Side-chain changes in a minibinder against a Pseudomonadota transposase

The target is a Pseudomonadota protein classed among transposases and their inactivated derivatives, and the sequence may cover just one domain.

Target sequence: MVRYRRDYSPGANYFFTLTLLDRQSDHLTKHIDHLGNAFRTVRAKAHFITHALVVLPEHLHCIWQLPFDDSEYSQRIRLIKTNFTQALLMLNIPLKKNKRGNVNLWQPRFWEHRIRNDRDFQTHVDYIHYNPVKHGYVKKPVEWPYSTIHRFIKNGVINDT

Starting binder, 63 residues: MLTQEEKAKIFEEKWKEYNKLSKKLYKEYGKDPKSKKGKKAFRELLEFENENEDMFILALDYR

Backbone model:
């Protein structure tokens, strides 16, 4: 597999995994426009650069670069989760509730990993873009629509394996 | 309503701009994130992402 790699930009780069509680659901991809709006709404106020992203039906992986002077990723993630959940509620999509009657869409914890160097960055970008193949949704990474791999199409050509 | 060829051309132009901004971020922000050039490079790519949301979550209309 050959793809255009992005050079590591020093600073607060983090790899995240956000996961829905119902691993059999497809809310993230089915409602991708609302997920995109949640990202945009939070990014406008609490800045971050998305270096890589893949969205699967019930989980997503991304690499964010946070501003040097404002790296509070937990609040950003909490707001994205909340905005997406509220959008689904306004569509009257049935969502499971916990014993207290609160909506229980997302796993309460998320995975985070601070990117340490160029090798670490490249490894996680590759993991992100290849993840739909690993999970068996497609045979080639470029076949998955909800992925940043398409950013690297140059003059209508992208190499894959 | 745009044709697939027109969408592909727009995507190629956006890709060129993204690559330019990404290289500037690597160079200027990577060198000194506190500098005026570093801060400007970060803001410019951020603004590009905000203006091109579909490119960062979903590139469906441009494939």

The target site combines a helix running through I32, F39 and R43, strand residues including I49, T50 and L53, and loops around P10 and F68. The stretch from P145 to N155 completes it. The binder addresses this surface with two helices, and its starting sequence serves as the current lead until a mutant improves on it. All structures here are computed, so every effect on binding is a prediction rather than a measurement.

Carrying I57S, the binder is predicted to be weaker than the current lead. In helix 2, I57 rests against target G36, F39 and L53, while the serine mutant has no reliable bound pose. A small polar side chain probably leaves this hydrophobic patch poorly covered. Isoleucine stays.

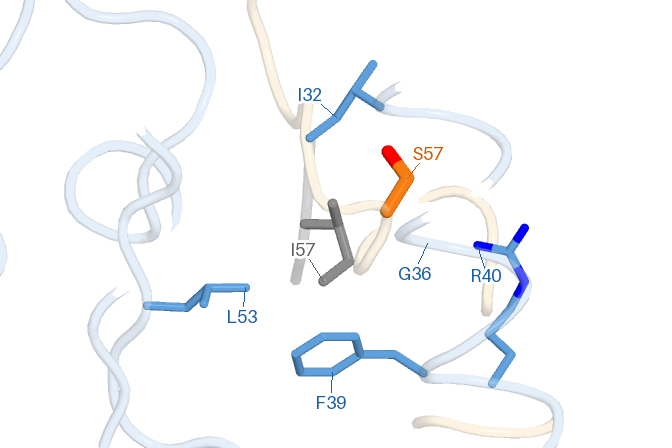
I57S, with the old side chain in gray, the new one in orange, and target I32, G36, F39, R40 and L53 in blue. Throughout, dashed lines are the polar contacts of just the one model drawn; the text follows the consensus of the predictions, so the two can differ.

The E49K mutant is modelled to bind the target worse. E49, in helix 2, forms a salt bridge with target R43, hydrogen bonds to the backbone of target T50 and lies against target I49. The mutant cannot be placed with confidence, plausibly because lysine brings a positive charge toward the arginine. The change is dropped.

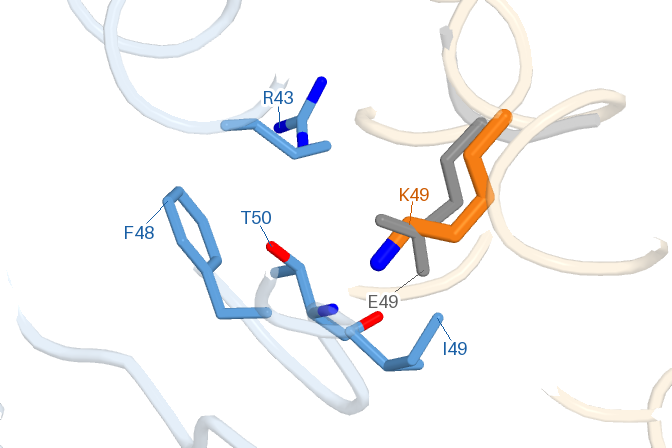
E49K beside target R43, F48, I49 and T50.

With W15D, L45W and M55Q, the binder is a weaker predicted hit than the current lead. Beforehand, W15 in helix 1 contacts target R151 and F152, while in helix 2, L45 meets target I49 and M55 only grazes target R151. No dependable complex emerges. Lost packing at position 15 or crowding at 45 could contribute, but the effects cannot be separated, and none of the changes is kept.

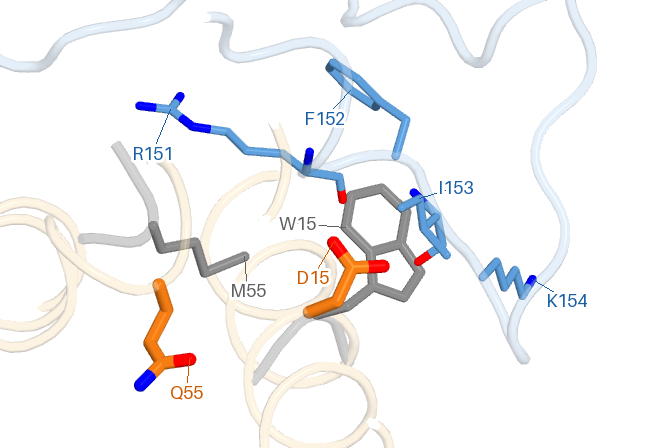
W15D and M55Q with target R151, F152, I153 and K154.

When R63H is introduced, the computed complex is weaker. R63, in the binder's terminal loop, leans on target P145. Histidine is shorter and mostly uncharged, but the mutant's placement is uncertain and the original contact explains little. Arginine remains.

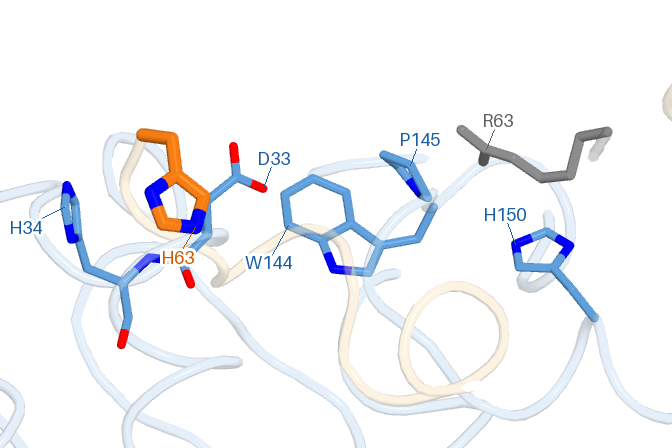
R63H near target W144, P145 and H150.

The Y29V mutant is expected to bind less strongly. Y29, near the end of helix 1, hydrogen bonds to the backbone of target F68. No trustworthy pose is found with valine, which lacks both the hydroxyl and the ring and may be too short to reach this loop. The current lead stands.

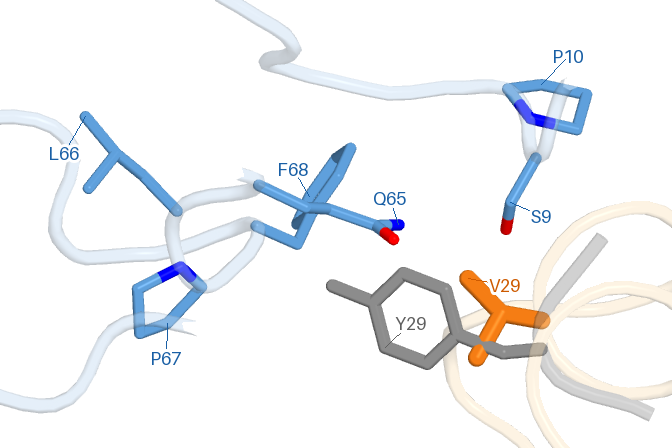
Y29V among target S9, P10, P67 and F68.

Modelled in complex with the target, the W15L mutant appears to be a far stronger binder. Tryptophan lies against target R151 and F152, whereas leucine keeps R151 and trades F152 for K154 and N155. A smaller aliphatic side chain may fit better against the carbon stems of these polar residues than a broad, rigid ring. This mutant becomes the current lead.

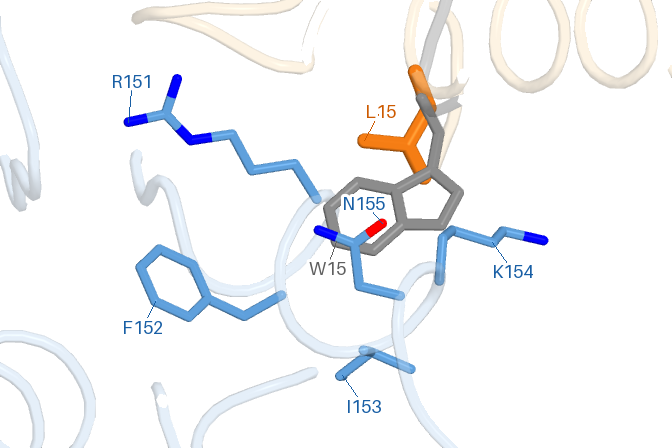
W15L alongside target R151, F152, K154 and N155.

Carrying E49I, the binder is predicted to be far weaker than the current lead. Isoleucine can reproduce neither the glutamate's salt bridge to target R43 nor its hydrogen bond to the target T50 backbone, and no convincing pose results. Together with E49K, this suggests that losing the carboxylate is costly even without charge reversal. Glutamate is retained.

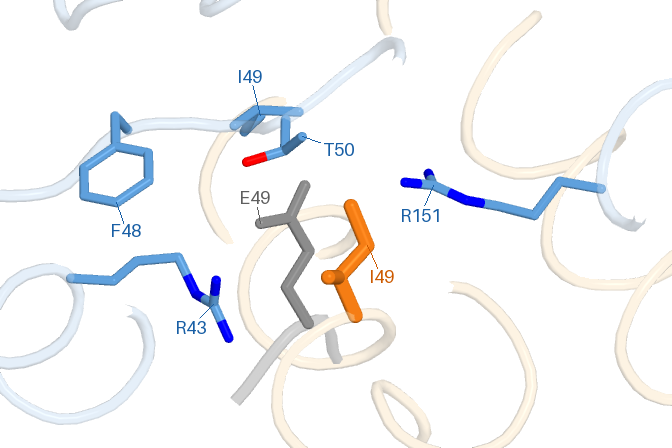
E49I with target R43, I49, T50 and R151.

The L46A mutant is computed to bind the target better. In helix 2, leucine touches target R43, H47 and I49, and alanine keeps the first two. Elsewhere, binder F42 gains contact with target H47 and F48, and binder K39 forms a salt bridge with target D69. Removing bulk may let the helix settle more favorably. L46A joins W15L in the current lead.

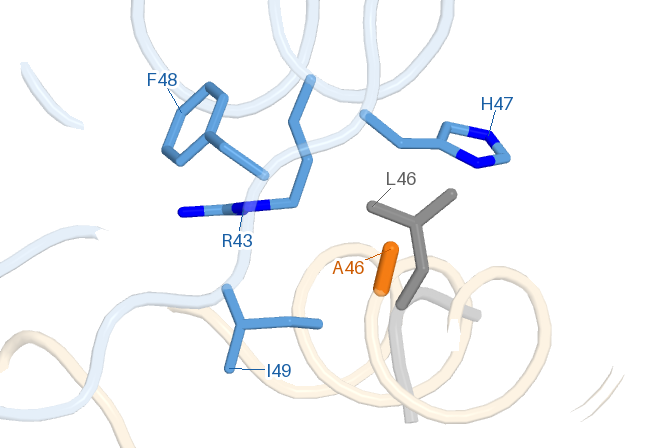
L46A next to target R43, H47, F48 and I49.

With E12D, Y18L and K34E, the predicted hit is comparable to the current lead. In helix 1, D12 preserves the salt bridge to target K154 and L18 still meets target R151. In the connecting loop, E34 touches target F68 as lysine does. Binder A59 loses target H150, but the changed positions keep their partners, which may explain the even result. The set is not adopted.

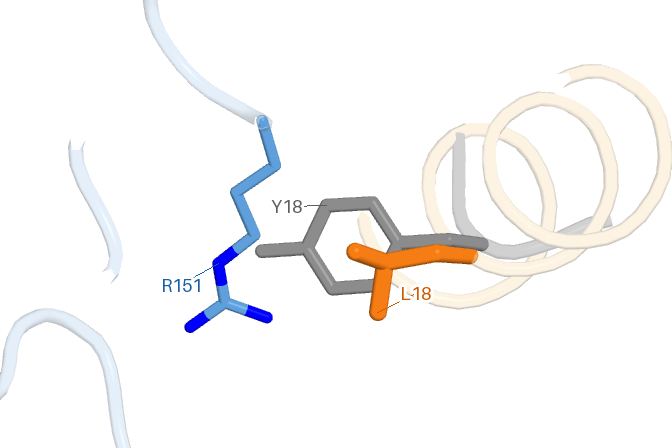
Y18L shown with target R151.

When L58K is introduced, the modelled complex is about as tight as before. This helix 2 position gives up hydrophobic contact with target I32 and L53 for a salt bridge to D33 and contact with Y146. Binder L60 also shifts from target I32 and Y146 to P145 and H150. Gains and losses seem to balance, and the current lead is unchanged.

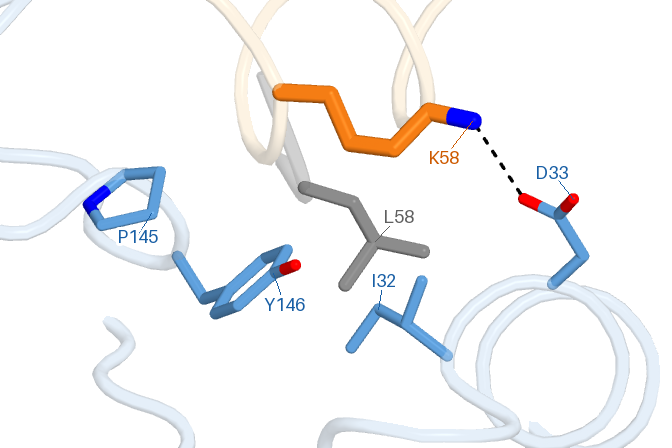
L58K amid target I32, D33, P145 and Y146.

The R43K mutant is expected to bind about as strongly. The binder's own residue 43, in helix 2, rests on target H47 as either arginine or lysine, so both long, positive side chains apparently serve. Arginine is kept.

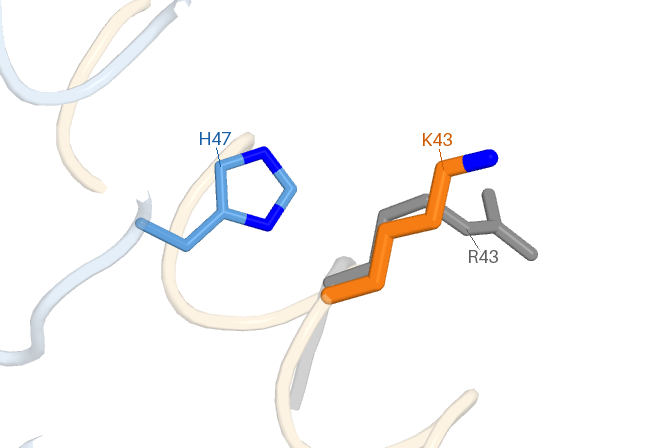
The binder's R43K change beside target H47.

Modelled with the target, the L15V mutant seems little different as a binder. Leucine touches target K154 and N155 in the current lead, and valine reaches only K154. Among other shifts, binder F11 gains target H150 while binder K39 loses its salt bridge. A smaller aliphatic residue appears tolerable, but leucine stays.

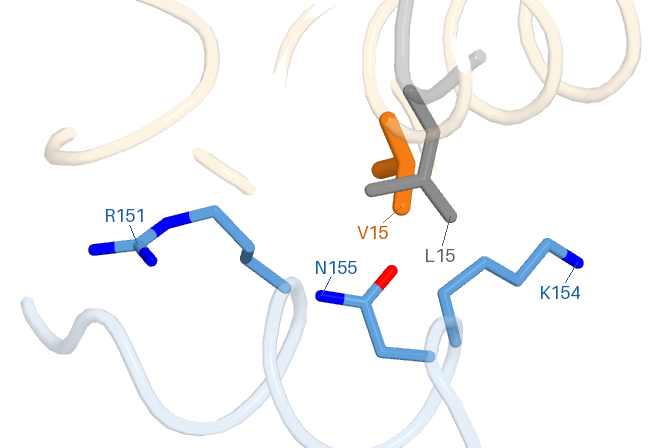
L15V near target R151, K154 and N155.

Carrying Y29F, the binder is predicted to be on a par with the current lead. Phenylalanine loses the hydrogen bond to the target F68 backbone and sits against target G11 and P67. Given the valine result, the ring probably matters more than the hydroxyl. Tyrosine is carried forward.

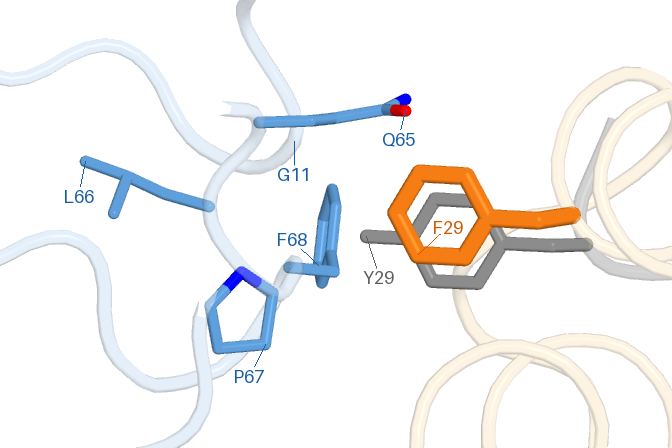
Y29F with target G11, P67 and F68.

The mutant combining R43Y, E49W and N50F is computed to bind far worse. All three lie in helix 2. Y43 still touches target H47. W49 contacts target R43, I49 and R151, but loses the salt bridge and the hydrogen bond to target T50. F50 lies against target R40 and A44, without asparagine's hydrogen bonds to target R43 and the R40 backbone. Aromatic packing seems a poor substitute for this polar network, though no single change can be blamed. All are discarded.

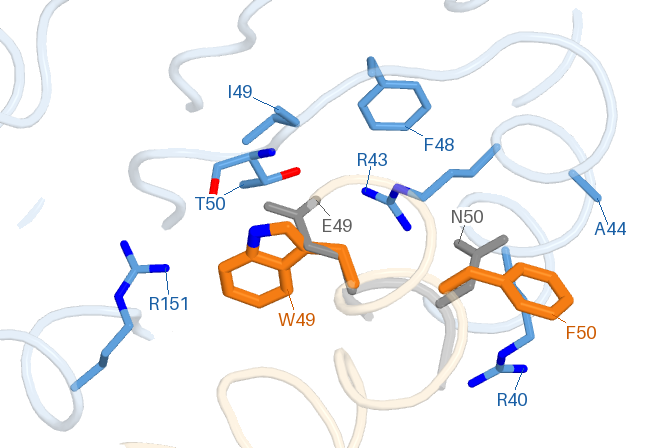
E49W and N50F among target R40, R43, A44, I49, T50 and R151.

With Y18D, F42I and A59I, the binder is a far weaker predicted hit. In the current lead, Y18 meets target R151, while in helix 2, A59 meets target H150 and F42 nestles among target H47, F48, I49, Q65, L66 and P67. The mutant has no well-defined pose. Losing that ring is a plausible cause, but either accompanying change could also matter. None is retained.

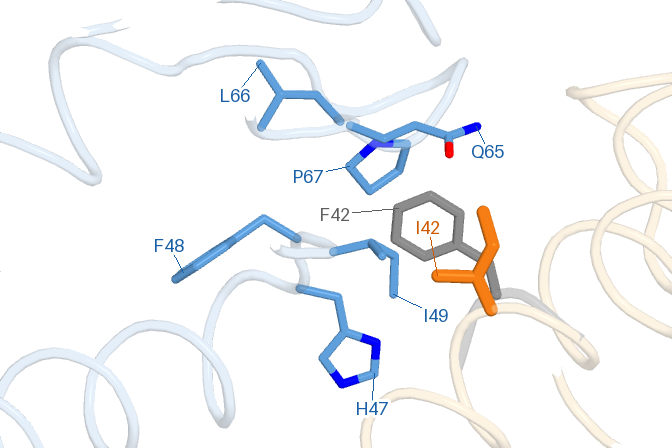
F42I with target H47, F48, I49, Q65, L66 and P67.

When G30K, L58K and L60G are introduced, the computed complex is tighter. At the end of helix 1, K30 reaches target P10, where glycine has no steady contact. K58 keeps target I32, trades L53 for Y146 and forms a salt bridge with D33. G60 gives up leucine's contacts with target I32 and Y146, and its backbone hydrogen bonds to that of target P145. Since L58K alone makes little difference, the gain seems to need at least one other change; glycine may make room for the backbones to meet. All three are kept.

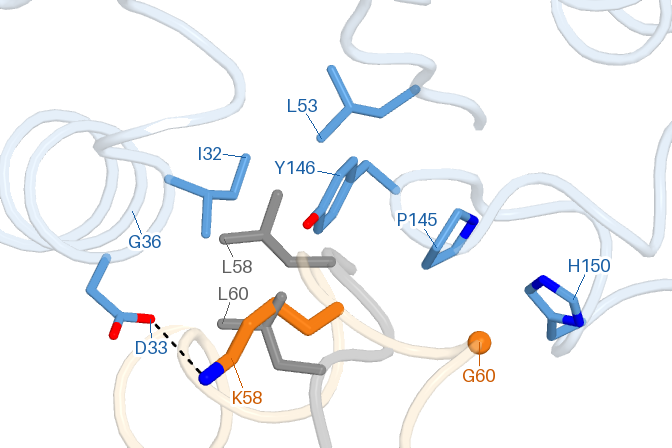
L58K and L60G near target I32, D33, P145 and Y146.

The best design overall carries W15L, G30K, L46A, L58K and L60G. It is predicted to bind far better than the start, and its interface is modelled with confidence.

Final binder sequence: MLTQEEKAKIFEEKLKEYNKLSKKLYKEYKKDPKSKKGKKAFRELAEFENENEDMFIKAGDYR

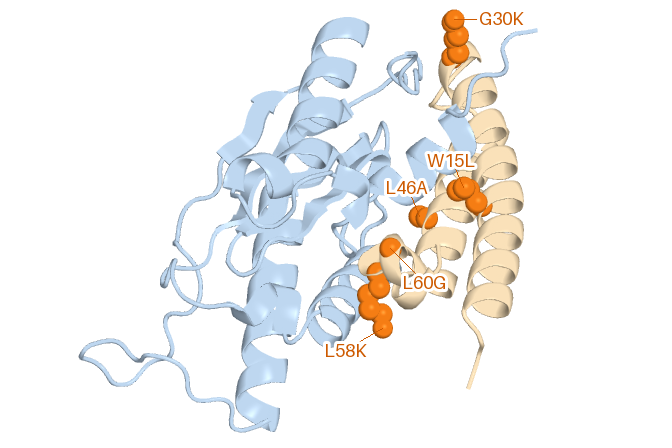
The whole final complex, with the target in pale blue, the binder in pale orange and side chains that differ from the start as orange spheres.

The predictions favor a binder with a polar center flanked by hydrophobic contacts. Glutamate at binder position 49 has the clearest support, engaging target R43 and the T50 backbone, with binder N50 and E53 meeting the same arginine. On one side, binder I57 covers the patch around target F39 and L53. On the other, an aromatic ring at binder position 29 suits the target loops, and binder F42 makes broad contact, although it is never changed alone.

Elsewhere on the binder, the models prefer leucine or valine at 15, alanine over leucine at 46, and arginine over histidine at 63. Lysines at 30 and 58 with glycine at 60 are favored as a set. They argue against a positive or hydrophobic residue at 49, a small polar one at 57, valine at 29 and the bulk of tryptophan at 15.